Point mutations in a minibinder against mucin-binding protein

The target is mucin-binding protein from Limosilactobacillus reuteri.

Target sequence: TYTAKDQSINVIYRDGNQVIKQVPLTGKTGETVDVNLDVPANYHVVNTPAKTYTFKADGNQDIIVELAHNTEKVTDSKT

Starting minibinder: SPASPSKFSEAEAEQILDNHADIFLKMLKKAKSAAEVMEAVMMHMKKTARLMKQLMPDFSPETKKRVMKKVAKKMLKKLKKLLAAS

This is the structural model for those sequences.
Amino acid sequence: TYTAKDQSINVIYRDGNQVIKQVPLTGKTGETVDVNLDVPANYHVVNTPAKTYTFKADGNQDIIVELAHNTEKVTDSKT
Amino acid sequence: SPASPSKFSEAEAEQILDNHADIFLKMLKKAKSAAEVMEAVMMHMKKTARLMKQLMPDFSPETKKRVMKKVAKKMLKKLKKLLAAS
Repeated sequence: TYTAKDQSINVIYRDGNQVIKQVPLTGKTGETVDVNLDVPANYHVVNTPAKTYTFKADGNQDIIVELAHNTEKVTDSKT
Repeated sequence: SPASPSKFSEAEAEQILDNHADIFLKMLKKAKSAAEVMEAVMMHMKKTARLMKQLMPDFSPETKKRVMKKVAKKMLKKLKKLLAAS
């Protein structure tokens, strides 16, 4: 099967201790694709990764999604 | 060992690189020609170099060598099993 300039990167989910999952994202050079995060249960995202990714001929980088365990209060509404 | 790890522990880097190597082995298994094998090898080498820069910028040379030896050893063992099963 011929497809010019297919590229792939990984979307890596980790919680600061371990990799929770690693999912490929594919596209053609010059193509912009949505980054559809599939956040694991009991985790929330603590960095704000870009919502889209544009593939380059060279210099592509994997997307790192930093997670933290959910707590009862994960915002600044502390007592 | 890194005194102030930027983004990844040694164990995390190894896990990510192991998963990446598994993808490479799947591509090799599907390759139907020498050209497809060569493309898979080239892509794997390029992406591995990128990952090392992204995951290991603050690792000492000794830590990088240790991680890459562990990853390579596991990948080679799986490759040998793949070849023996054919």

All structures and binding outcomes below are computed predictions, not measurements.

1. Flag on R50N: a predicted gain in affinity over the starting design. In binder helix 2, R50 lies against the target's loop residue N60 and hydrogen-bonds to its backbone, whereas the shorter, neutral asparagine only grazes target D58, G59 and N60. Binder K47 loses its hydrogen bond to target S8, but binder I23 now meets target P24, K46 bonds to the backbone of target A57, and Q54 reaches target Q61. The gain may therefore come from the rest of the binder settling differently. This mutant becomes the current lead.

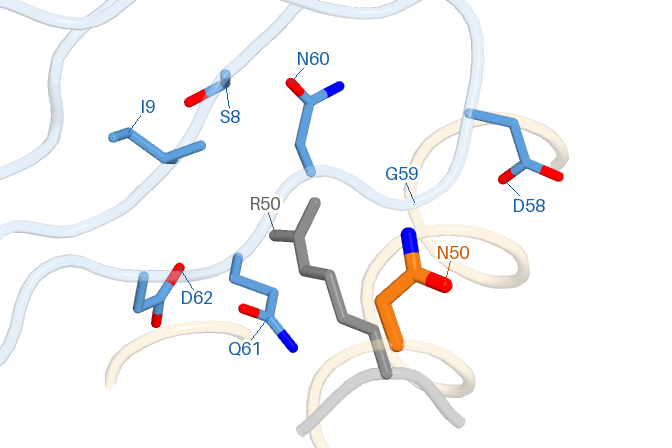
R50N near target D58, G59 and N60, with the old side chain in gray, the new one in orange and target residues in blue. The close-ups each come from a single predicted structure, whose polar contacts are dashed; only those that persist from model to model count as bonds in the text.

2. The K46H variant is predicted to bind the target about as well as the current lead. The helix 2 lysine bonds to the backbone of target A57 and rests against D58, while histidine hydrogen-bonds to D58 instead. One polar attachment to this loop seems to substitute for another. K46 is kept.

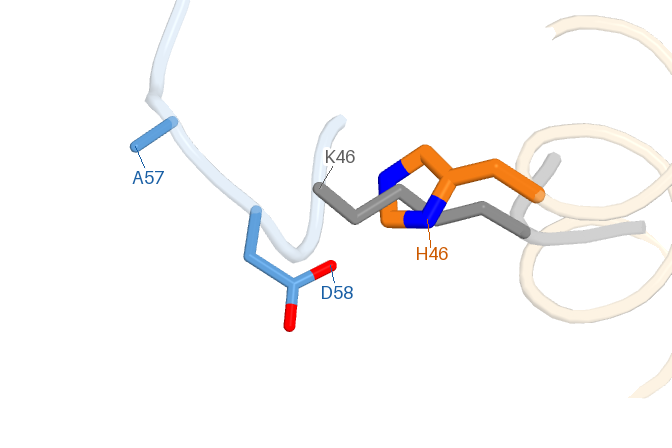
K46H beside target A57 and D58.

3. Predicted binding to the target after E39D: essentially unchanged. Neither acid makes a lasting contact with the target from this helix 2 position, so shortening the side chain plausibly costs little. Binder E12 picks up a contact with target Q18, with no evident benefit. The mutation is not carried forward.

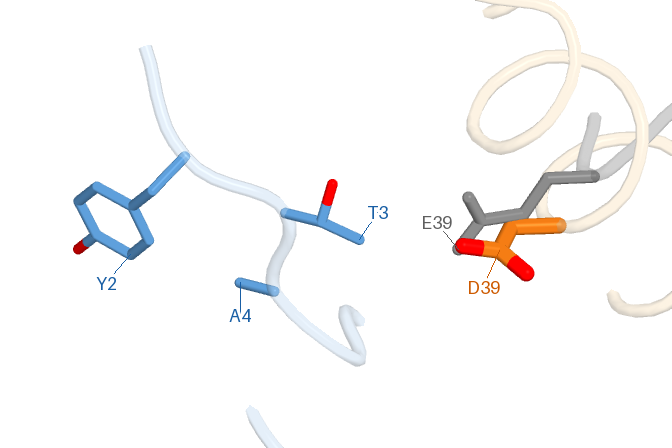
E39D with target Y2, T3 and A4.

4. Note: I23V+K47N is expected to strengthen the complex greatly. In helix 1, the smaller valine preserves the isoleucine's nonpolar contact with target P24. In helix 2, K47 forms a salt bridge with target D62 in the current lead, and asparagine gives this up for a glancing contact with target S8. Binder H20 gains a hydrogen bond to target N10. Shorter side chains may let the helices sit more comfortably against the target's strands, although neither mutation can be credited alone. Both enter the current lead, alongside N50.

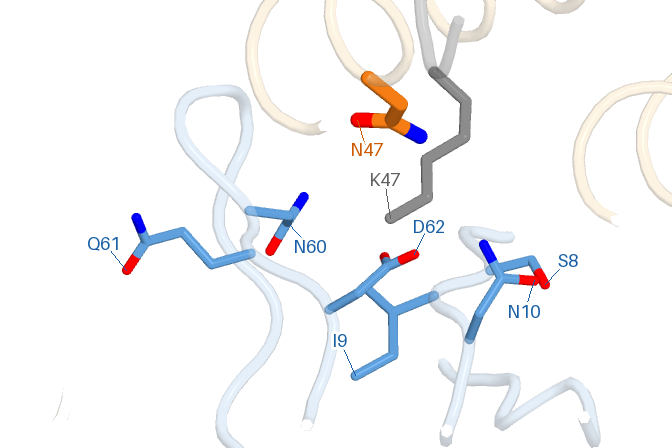
K47N near target S8, N10 and D62.

5. Flag on E12F: a large predicted loss of affinity. Binder E12, in helix 1, forms a salt bridge with target R14, lies against N17 and hydrogen-bonds to the backbone of Q18. With phenylalanine, no reliable binding pose emerges. The ring offers neither negative charge nor a comparable hydrogen-bond acceptor, which probably makes it a poor match for this polar site. E12 stays.

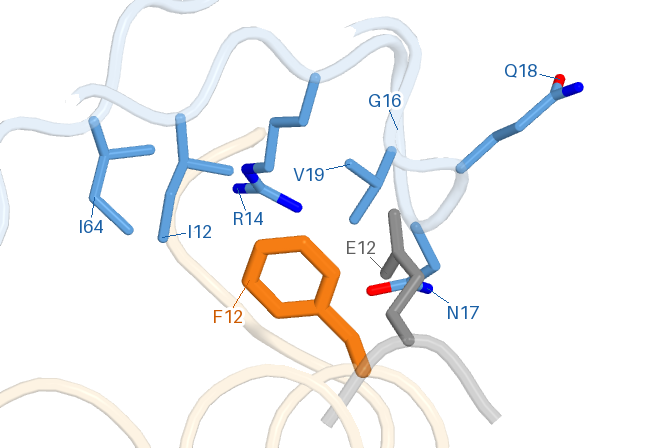
E12F with target R14, N17, Q18 and V19.

6. The F8M+E36D variant is predicted to bind the target far worse, and its placement is uncertain. Binder F8, in the loop preceding helix 1, rests against target R14 and I64, while E36 in helix 2 has no persistent target contact. Losing F8 is the likelier cause, since flexible methionine lacks a flat ring to cover these side chains, but the two mutations are not separated. Both are discarded.

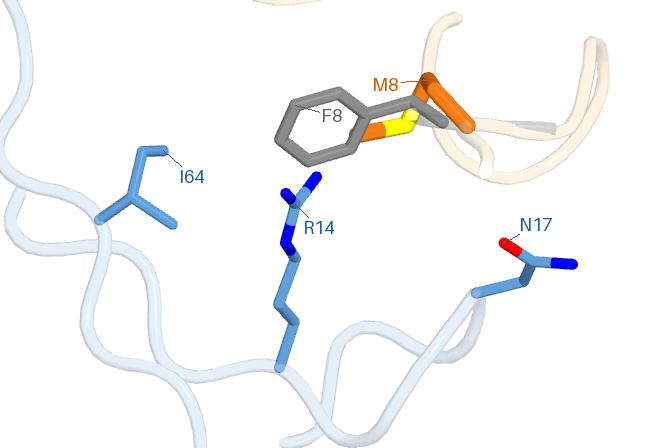
F8M beside target R14 and I64.

7. Predicted binding to the target after E12I+M43N: sharply reduced. The new isoleucine touches target V19 but gives up the glutamate's interactions with R14, N17 and Q18. In helix 2, asparagine replaces the methionine's packing against target Q7 with a hydrogen bond. Binder H20 gains a bond to target D62, but binder S6, I16 and V23 lose their links to target E66, Q22 and P24, respectively. The result agrees with E12F in suggesting a need for the acid, although M43N may contribute. The current lead stands.

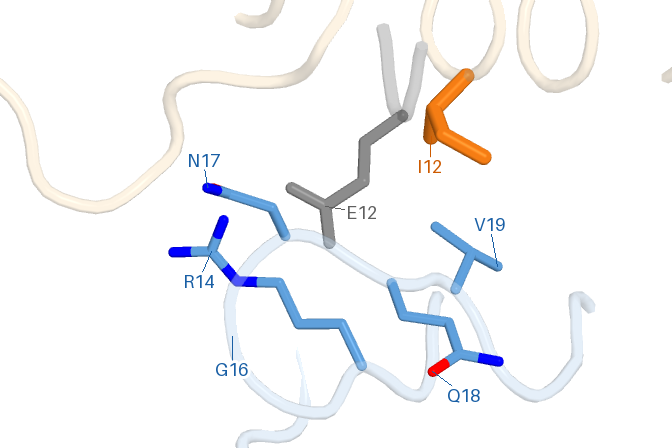
E12I near target R14, N17, Q18 and V19.

8. Note: Q54M is expected to leave the complex about as stable as before. The helix 2 glutamine contacts target Q61 and D62 and hydrogen-bonds to the D62 backbone, whereas methionine leans against target I64. The new hydrophobic contact may offset the lost polar one. Q54 is retained.

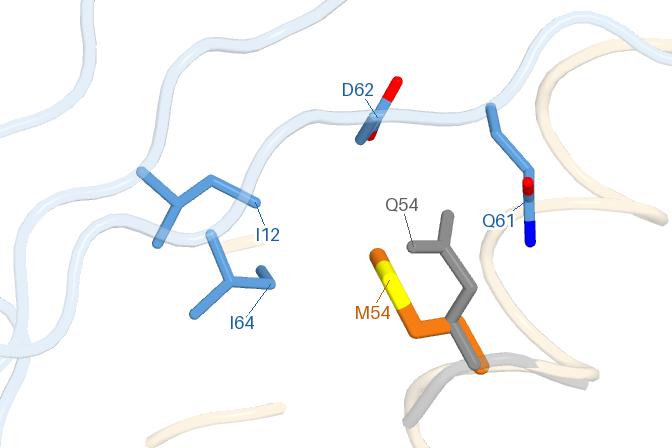
Q54M with target Q61, D62 and I64.

9. Flag on F8Q+I16S: a steep predicted drop in affinity. In the current lead, binder F8 covers target R14 and I64, while binder I16 in helix 1 nestles against target I12 and V19 and bonds to Q22 through its own backbone. The mutant has no well-defined pose. Polar replacements probably leave these largely nonpolar surfaces poorly covered, though the share of each mutation is unknown. Neither is adopted.

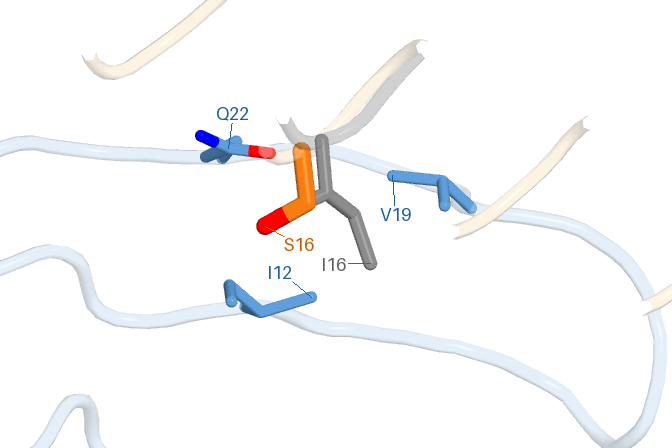
I16S, overlaid on the earlier design's pose, with target I12, V19 and Q22.

10. The N50R variant is predicted to bind the target better than the current lead. N50 contacts only target G59. The restored arginine hydrogen-bonds to the backbone of target S8, lies along I9 and N60, and forms a salt bridge with D62, while binder Q54 loses its contact with target Q61.

This reverses the first mutation, but in a binder that now carries V23 and N47. One interpretation is that K47 and R50, positive neighbours a helical turn apart, competed for the region around target S8 and D62, and that arginine can use it fully once the lysine is gone. The current lead is now the starting design with I23V+K47N.

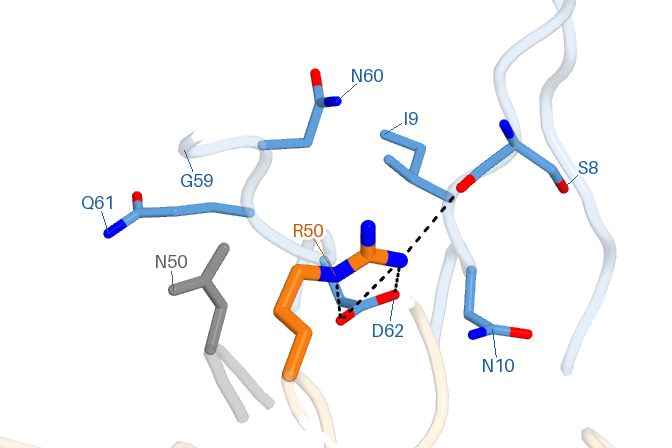
N50R among target S8, I9, G59, N60 and D62.

11. Predicted binding to the target after A40I: about the same. Neither alanine nor isoleucine engages the target consistently from this helix 2 position, so the added hydrophobic bulk appears to have nothing there to cover. Binder K46 gains a salt bridge with target D58 without a clear effect. A40 remains.

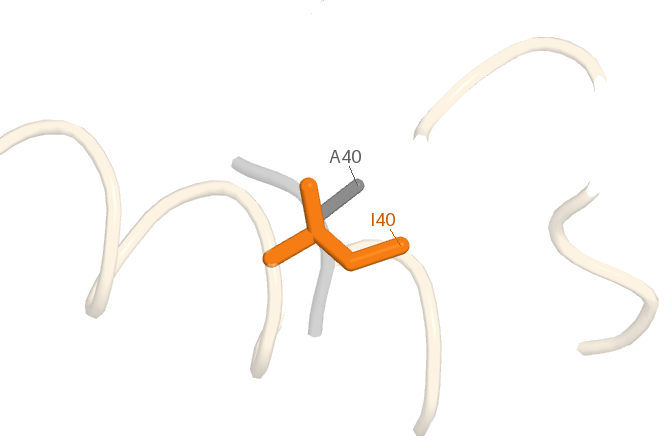
A40I, with no target residue close enough to be drawn.

12. Note: F8Q+L51H is expected to weaken the complex severely. The mutations remove the binder's aromatic contact with target R14 and I64 and replace the helix 2 leucine that sits against target D62. No dependable pose results. Every mutant lacking F8 so far behaves this way, which points to the ring, but each carries a second mutation, and a polar histidine at position 51 could also be disruptive. The current lead is unchanged.

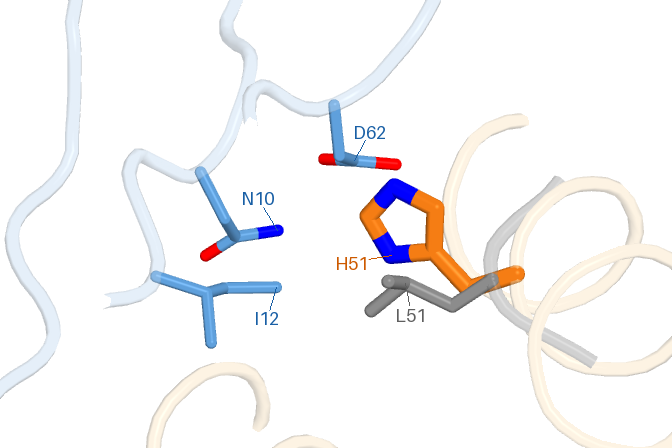
L51H, overlaid on the earlier design's pose, near target N10, I12 and D62.

13. Flag on R50K+L51V: a major predicted loss of affinity. Lysine keeps the positive charge but contacts only target N60, without the arginine's links to S8, I9 and D62. The shorter valine only brushes D62. Binder H20 gains a hydrogen bond to D62, while binder S6, I16 and V23 lose their links to target E66, Q22 and P24. Charge alone may not replace arginine's broad hydrogen-bonding head, although the valine could share the blame. The mutant is set aside.

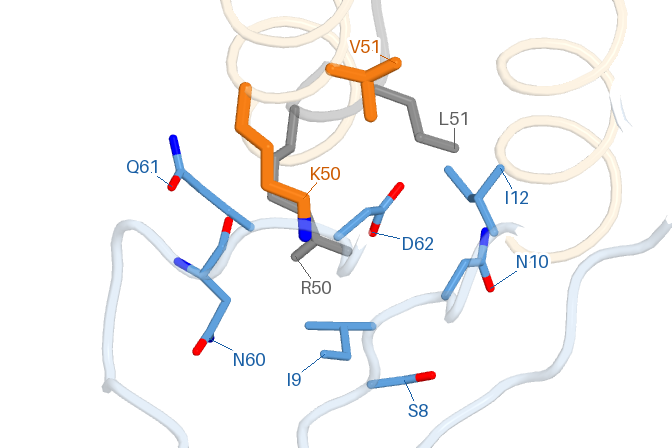
R50K+L51V with target S8, I9, N60 and D62.

14. The I16M variant is predicted to bind the target much worse. Methionine retains the isoleucine's contacts with target I12 and V19 and its backbone bond to Q22. The only interaction lost is the hydrogen bond from binder S6 to target E66, so the contacts do not readily explain the size of the effect. The compact, branched shape of isoleucine may matter as well as its hydrophobicity. I16 is kept.

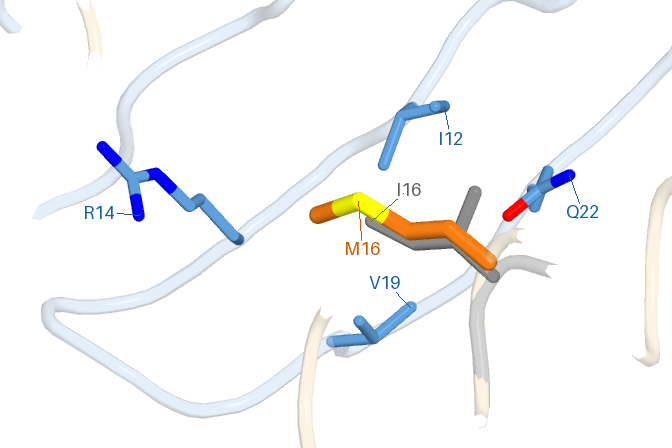
I16M beside target I12, V19 and Q22.

15. Predicted binding to the target after R50D+Q54E: greatly reduced, with no trustworthy pose. In the current lead, binder R50 pairs with target D62 and also engages S8, I9 and N60, while binder Q54 hydrogen-bonds to the D62 backbone. The mutations remove the salt bridge and put acids on successive helical turns facing an acidic residue, so repulsion is a reasonable explanation. Neither is carried forward.

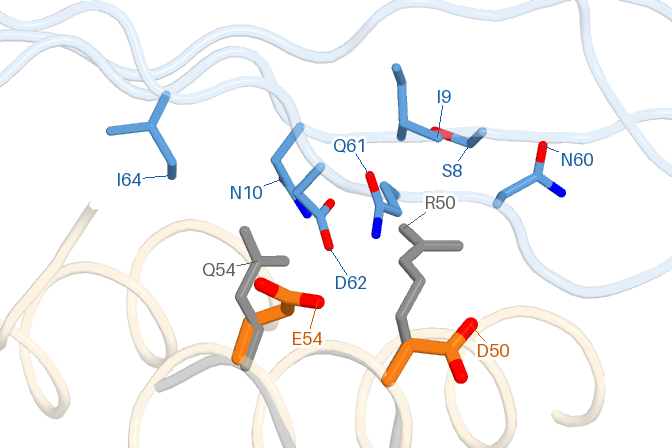
R50D+Q54E, overlaid on the earlier design's pose, near target S8, N60 and D62.

16. Note: V23L+M43W is expected to weaken the complex substantially. Leucine still meets target P24, but tryptophan contacts only S8 where methionine spans target Q7 and S8. Binder K46 gains a hydrogen bond to Q7, while binder H20 loses its bond to target N10, and binder E12 and L51 lose their packing against target Q18 and D62. The extra bulk may displace the helices, though which mutation is responsible is unresolved. The current lead is retained.

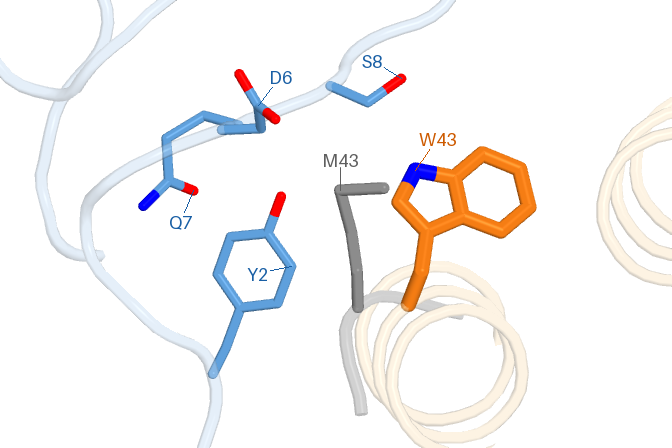
M43W with target D6, Q7 and S8.

The best design overall is that of mutant 10, which differs from the start only by I23V+K47N. It is predicted to bind far better than the starting design, with a confidently modelled interface.

Final minibinder: SPASPSKFSEAEAEQILDNHADVFLKMLKKAKSAAEVMEAVMMHMKNTARLMKQLMPDFSPETKKRVMKKVAKKMLKKLKKLLAAS

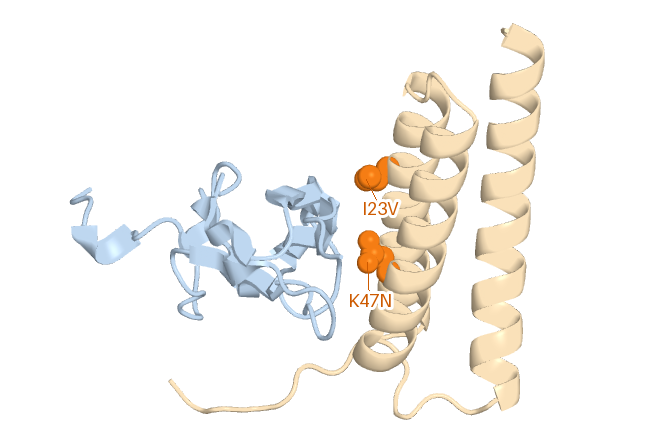
The final complex, with the target in pale blue, the binder in pale orange and the side chains that differ from the start as orange spheres.

For helix 1 and the preceding loop, the predictions favor an acid at binder position 12 facing target R14, and isoleucine at 16 against target I12 and V19. They also favor an aromatic ring at 8 over target R14 and I64, although that position is never changed alone. Supporting hydrogen bonds run from binder S6, K7, N19 and H20 to target E66, R14, Q22 and N10, respectively.

On helix 2, the predictions favor arginine at 50, bridging the target's S8 backbone and D62, in combination with a short, neutral asparagine at 47 and with valine at 23 on helix 1. Binder M43 and L51 appear worth keeping, on the evidence of paired mutations. Positions 39, 40, 46 and 54 tolerate the single substitutions tried. The changes to avoid are hydrophobic residues at 12, methionine at 16, loss of the ring at 8, a pair of acids facing target D62, and added bulk at 23 and 43 together.